# Reshaping a minibinder against a Holdemania helix-turn-helix protein

Our surface was a mostly helical patch, mixing hydrophobic and charged side chains, on a DNA-binding helix-turn-helix protein from Holdemania.

The target: MNDVNYVLLGRRIRILRKYRKLTQEQLAEVVGLSIQHLSNAENARTKLGFPKIKSIADTLDVSLDELAGDGMKHRQIRPEIAALFHE

The 74-residue starting binder: MKEIIRRALERLKEDESSDLPKSAIDTMLDAIDSGEFSEEEIVDRLEQLFENYPDEEFLFVHLLRREVRKARRR

Predicted structure:
Amino acid sequence: MNDVNYVLLGRRIRILRKYRKLTQEQLAEVVGLSIQHLSNAENARTKLGFPKIKSIADTLDVSLDELAGDGMKHRQIRPEIAALFHE
Amino acid sequence: MKEIIRRALERLKEDESSDLPKSAIDTMLDAIDSGEFSEEEIVDRLEQLFENYPDEEFLFVHLLRREVRKARRR
């Protein structure tokens, strides 16, 4: 059973949020969090429940696996390219 | 493969918050456009590009997945 790595989850939320040029306020408003709650989640000071993780994933156009998958999901390029192009 | 990688690099270059130098991305794009490198050599160069940039590696893989999905839509 895989546990959610909230440190990686928070970093991935921040990375994707910044890529889409969203402030913490803007993302929090869309997904129904306070700014403080989202900030704490990005810094792994709180654990988001599944409904909020799903809402964030949908907003950022990322799969749950990419956002909240196993702690080693920050994958090296070679295996990911192999997986994407060898099927 | 090379064209999808090229598109993902172009999207990554749009990221204004990245610490990865845009010139390094441009060098990688030039390598792809030259036609001089095999697919294996391009993958080697991508690994070198992201060696010290794990956040940008995550973002690039996310963008790569998006480009693959777009290419498969008919």

Every structure and binding outcome here was computed rather than measured. I will give binder sites as positions, so names like Y19 always belong to the target. Each round began from the reference, the best design so far.

## 1. Positions 15 and 50

We began with D to Y at loop position 15, which touched Y19, and F to E at 50, which met I77 from helix 3. The short version: no predicted change in binding. Tyrosine spread across I15, K18 and Y19, while glutamate only grazed I77, so a gain and a loss may have cancelled.

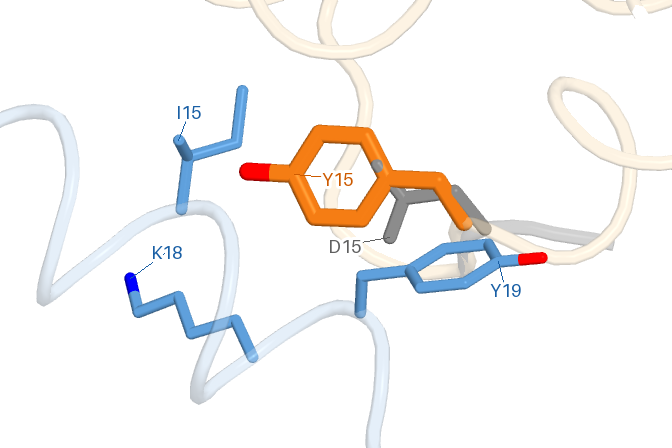
D to Y at position 15 beside I15, K18 and Y19, with the old side chain gray, the new orange and target residues blue. Only one of the repeated predictions is pictured each time, with dashes for its possible hydrogen bonds; the text counts only contacts that most of the models share.

## 2. Positions 17, 54 and 66

Next came S to K at position 17, against K18; P to L at 54, grazing H74; and R to V at 66, salt-bridged to D61. According to the model, binding decreased. None of the replacements held a contact, and losing the bridge plausibly contributed.

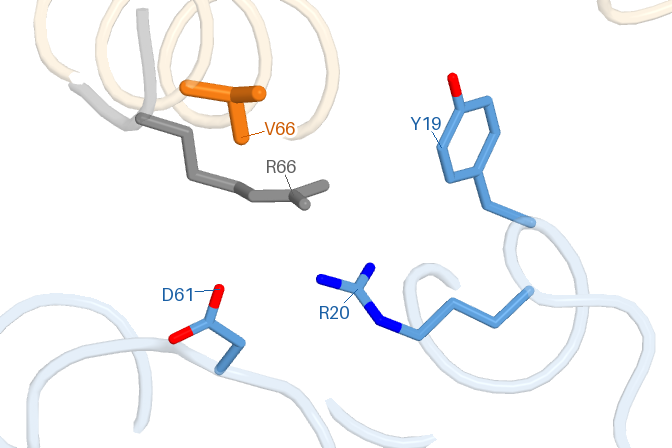
R to V at position 66, with Y19, R20 and D61.

## 3. Positions 16 and 57

This round paired E to D at position 16, bridged to K21, with E to W at 57, hydrogen-bonded to I77's backbone. Modeled binding appeared unaffected. Aspartate kept the bridge. Tryptophan reached M72, I77, E80 and I81, perhaps offsetting the lost hydrogen bond and several lost helix 3 contacts.

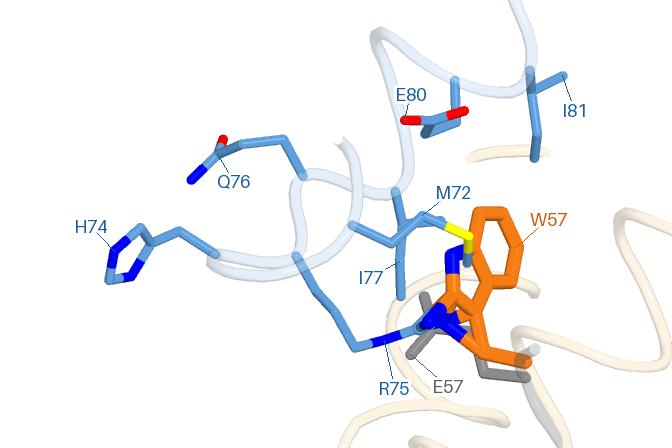
E to W at position 57, with M72, I77, E80 and I81.

## 4. Positions 50, 65 and 72

The swaps were F to K at position 50, on I77; R to D at 65, bridged to E80; and R to M at 72, bonded to L84's backbone. Binding was predicted to be poorer. Lysine found R75, but methionine disengaged, and aspartate faced the acidic E66 and E80, suggesting repulsion.

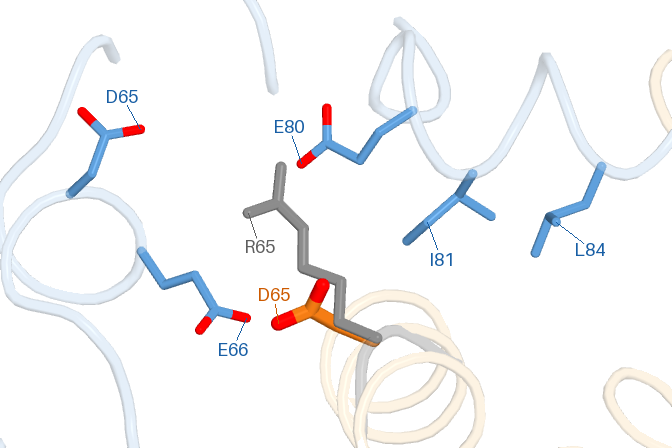
R to D at position 65, with E66, E80 and L84.

## 5. Positions 55, 58 and 62

Helix 4 took D to V at position 55, bridged to R11; F to H at 58, against R12, I15 and L16; and H to N at 62, hydrogen-bonded to E66. Relative to the reference, this was predicted to bind far worse. No reliable arrangement emerged, leaving no contacts to explain why.

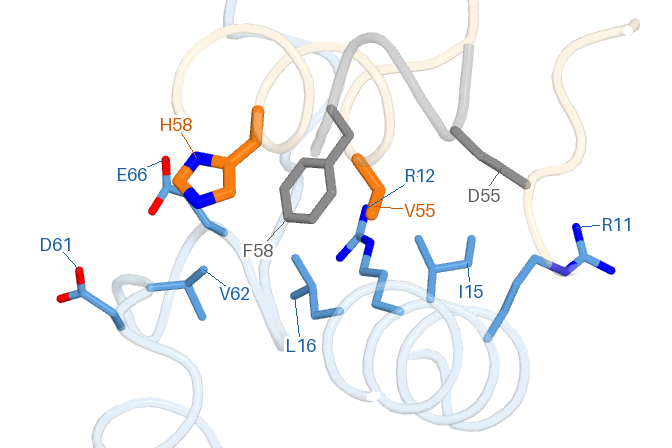
F to H at position 58 and D to V at 55, with R11, R12, I15 and L16.

## 6. Positions 44, 58 and 69

Here we had D to V at position 44, bridged to R78; F to L at 58, on R12, I15 and L16; and R to P at 69, bridged to D61. Binding was expected to weaken sharply. Both bridges vanished and leucine missed I15. Proline may also have strained helix 4.

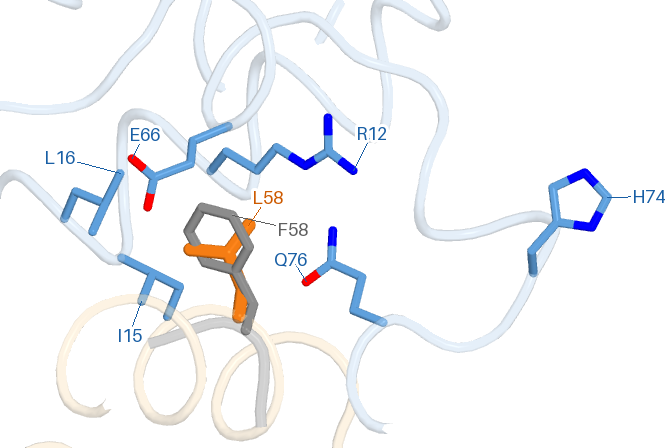
F to L at position 58, with R12, I15 and L16.

## 7. Positions 17, 43 and 60

Then came S to M at position 17, on K18; V to I at 43, on R78 and I81; and F to L at 60, on I77. In short, predicted binding was worse. All three kept their partners, and although position 64 lost L84, the contacts offered little explanation.

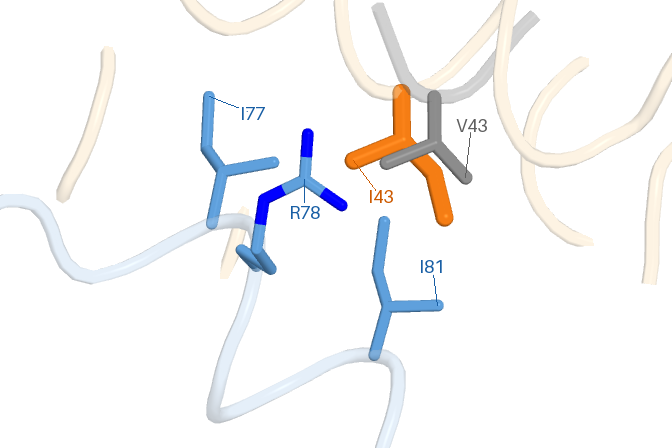
V to I at position 43, with I77, R78 and I81.

## 8. Positions 15 and 31

D to F at position 15, beside Y19, came with A to Q at 31, off the interface. The model predicted increased binding, and this became the reference. Phenylalanine covered I15, K18 and Y19, and position 11 gained a backbone hydrogen bond with Y19. A ring probably suited this largely nonpolar patch; in round 1, the accompanying swap may have masked that.

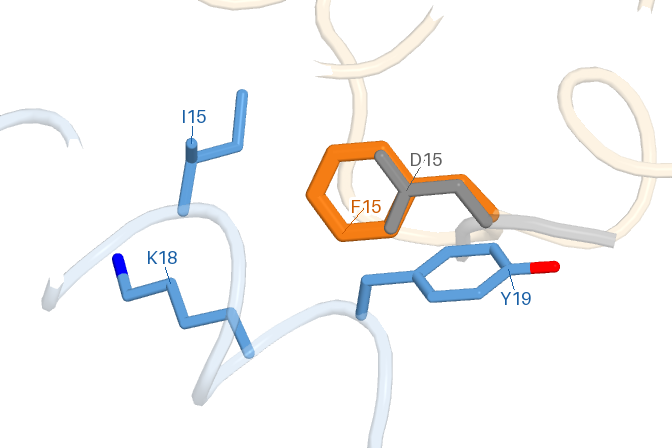
D to F at position 15, with I15, K18 and Y19.

## 9. Positions 1, 54 and 62

The swaps were M to I at position 1, on F85; P to Y at 54, grazing R11; and H to L at 62, on L16, V62 and E66. They appeared to impair modeled binding. Leucine touched L16, E66 and M72 but could not hydrogen-bond to E66, a plausible cost.

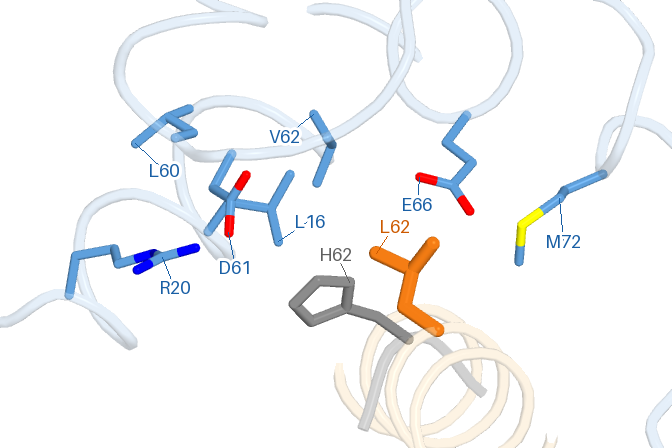
H to L at position 62, with L16, V62, E66 and M72.

## 10. Positions 43 and 65

V to M at position 43, on R78 and I81, accompanied R to K at 65, bridged to E66 and E80. Binding was expected to be comparable. Methionine kept both partners and lysine kept the E80 bridge, so positive charge may have sufficed.

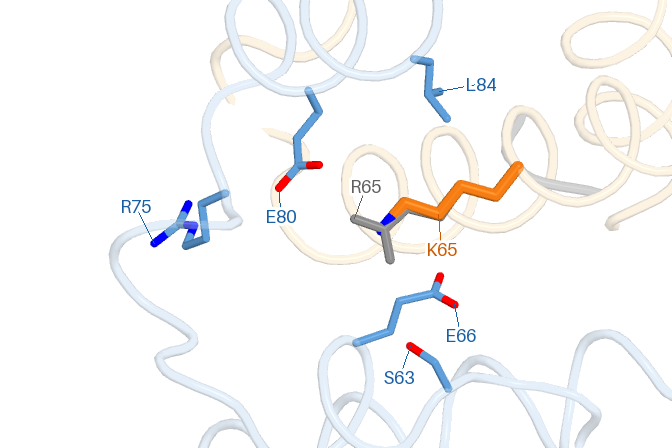
R to K at position 65, with E66, E80 and L84.

## 11. Positions 63 and 66

Next were L to F at position 63, on Y19, and R to P at 66, bridged to D61. This design was predicted to bind worse than the reference. Phenylalanine kept Y19, but proline gave up the bridge and, lacking a backbone NH, may have disturbed the helix.

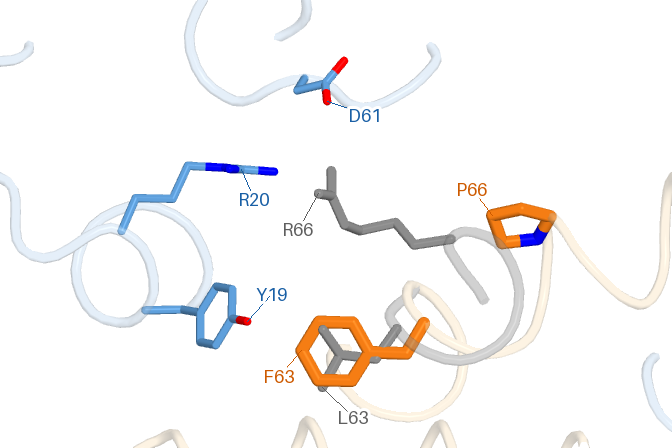
L to F at position 63 and R to P at 66, with Y19, R20 and D61.

## 12. Positions 1, 17 and 61

This round combined M to P at position 1, on F85; S to E at 17, by then without a partner; and V to L at 61, on E80. Binding was expected to strengthen, and all three were carried forward. Proline kept F85, glutamate bridged to K18, and leucine added Q76 and I77. Charge pairing and fuller packing could both have helped.

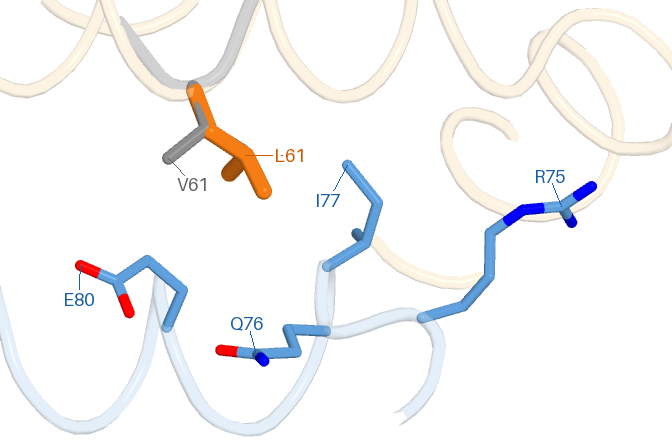
V to L at position 61, with Q76, I77 and E80.

## 13. Positions 48 and 57

Q to E at position 48, off the interface, joined E to A at 57, on I77. The short version: predicted binding was about the same. Alanine hardly reached I77, suggesting that glutamate had contributed little.

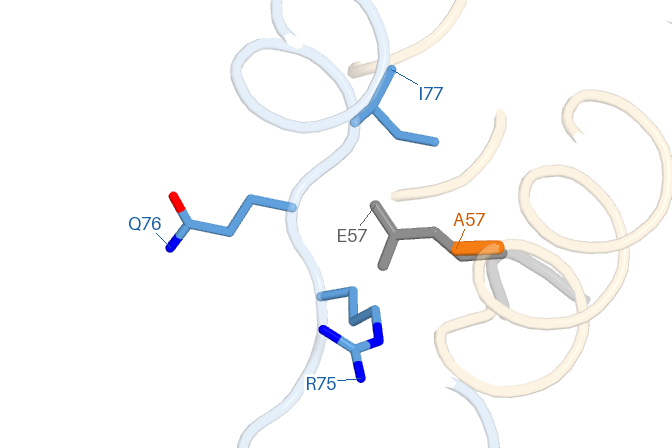
E to A at position 57, with R75, Q76 and I77.

## 14. Positions 15 and 64

We then had F to N at position 15, on I15, K18 and Y19, and L to F at 64, on L84. According to the model, binding fell steeply. Asparagine only brushed Y19, probably giving up useful packing. The new ring added E80 and I81, while position 65 lost L84.

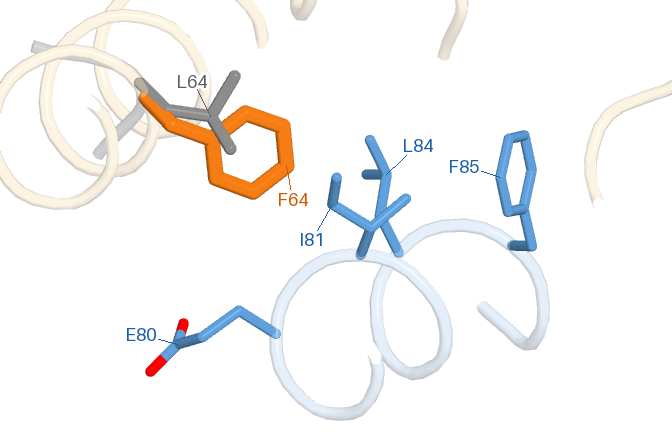
L to F at position 64, with E80, I81 and L84.

## 15. Positions 57 and 64

L to F at position 64, on L84, returned with E to Y at 57, on I77. Modeled binding appeared impaired. Tyrosine bonded to the backbones of R75 and I77, and phenylalanine again added E80 and I81, yet positions 4, 47 and 61 lost contacts. The bulk may have displaced existing packing.

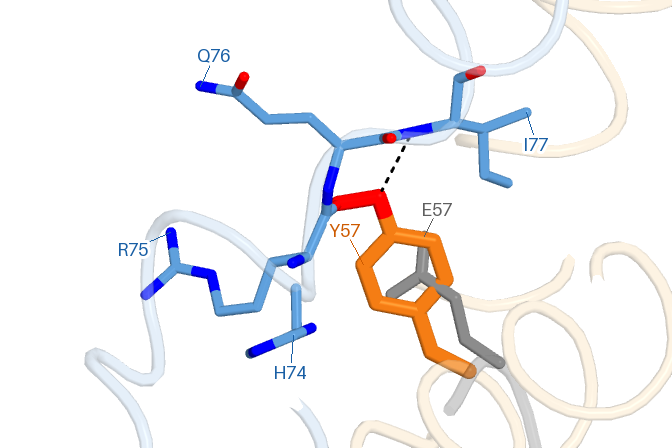
E to Y at position 57, with R75, Q76 and I77.

## 16. Positions 1, 54 and 57

The swaps were P to M at position 1, on F85; P to D at 54, grazing R11; and E to D at 57, on I77. Binding was predicted to be much poorer. The binder shifted, with position 57 bridging to R11 and R12. Those arginines may have drawn the acidic stretch out of place.

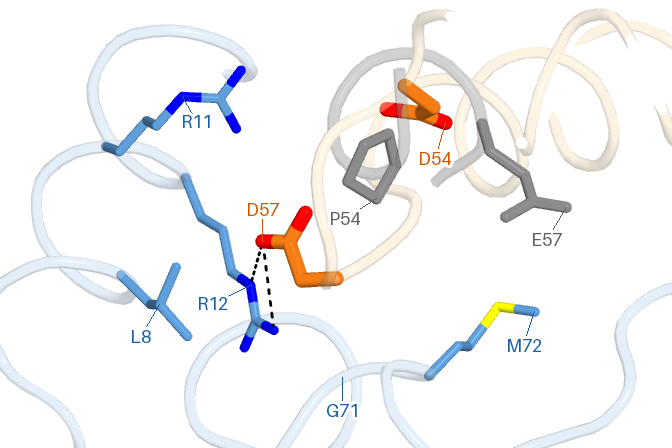
E to D at position 57 and P to D at 54, with L8, R11 and R12 and the old binder overlaid on the new pose.

## 17. Positions 1 and 62

P to W at position 1, on F85, came with H to S at 62, on L16, V62 and E66. Relative to the reference, computed binding was far worse. Tryptophan kept F85, but serine seemed too short to preserve either the packing or the E66 hydrogen bond.

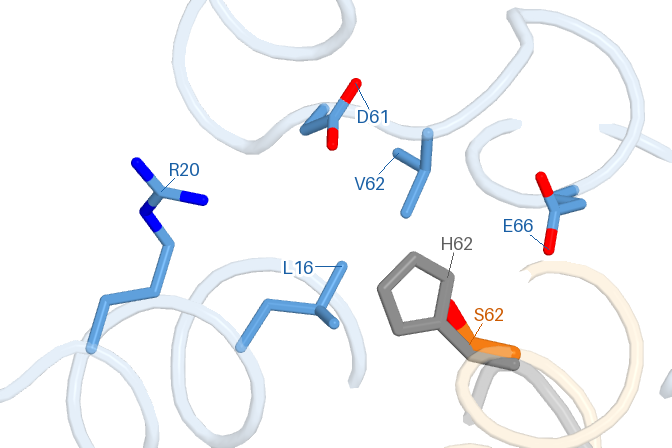
H to S at position 62, with L16, V62 and E66.

## 18. Positions 57 and 74

E to M at position 57, on I77, accompanied R to Q at 74, which had no partner. Binding was expected to strengthen, and both entered the reference. Methionine stayed on I77, glutamine remained free, and position 61 lost I77, so contacts did not explain the gain. A flexible, mid-sized nonpolar neighbor may simply have suited I77.

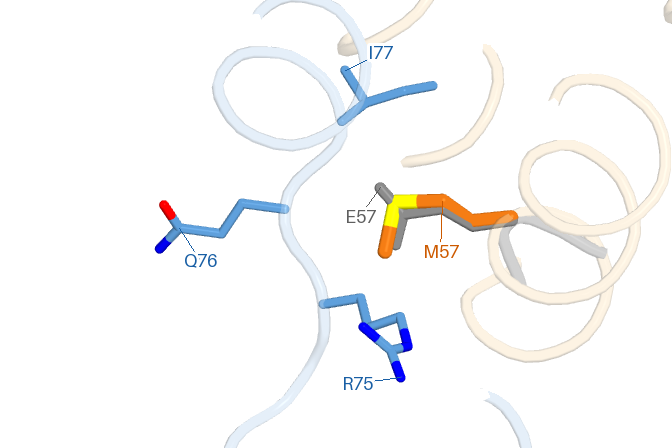
E to M at position 57, with R75, Q76 and I77.

## 19. Positions 4, 14 and 47

Here we had I to L at position 4, on F85; E to A at 14, grazing Y19; and E to I at 47, on I77 and bridged to R78. In short, no change in binding was predicted. The F85 and I77 contacts survived, while positions 40 and 47 lost their R78 bridges, which perhaps mattered little.

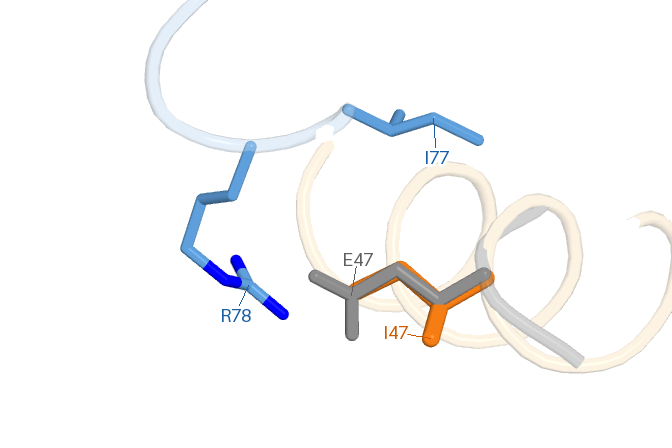
E to I at position 47, with I77 and R78.

## What the predictions favored

The best design combined rounds 8, 12 and 18 and was predicted to bind far better than the start, through a confidently modeled interface.

Its sequence: PKEIIRRALERLKEFEESDLPKSAIDTMLDQIDSGEFSEEEIVDRLEQLFENYPDEMFLFLHLLRREVRKARRQ

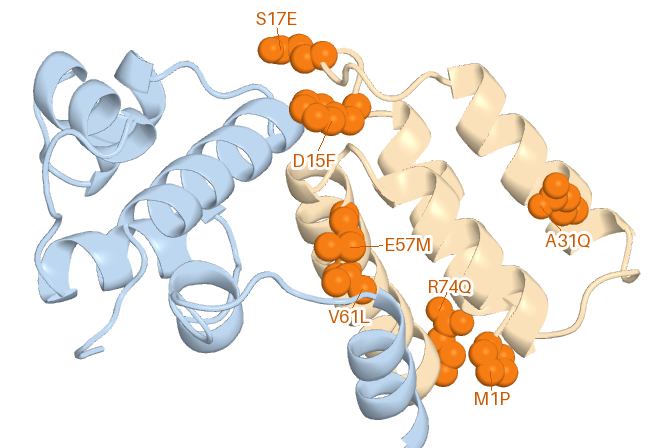
The final complex, with the target pale blue, the binder pale orange and the changed side chains as orange spheres.

Since swaps always came together, these lessons are inferences. Helix 4 carried most of the interface. There the predictions favored phenylalanine at position 58 against I15 and L16, histidine at 62 bonding to E66, positive charge at 65 facing E66 and E80, methionine at 57, and leucines at 61 and 64. In the loop, they favored an aromatic ring at 15 and an acid at 17 opposite K18. Helix 3 covered I77 and R78, and positions 1 and 4 met F85.

They disfavored designs with an acid at position 65, proline at 66 or 69, smaller side chains at 58 or 62, asparagine at 15, phenylalanine at 64, or aspartates at both 54 and 57.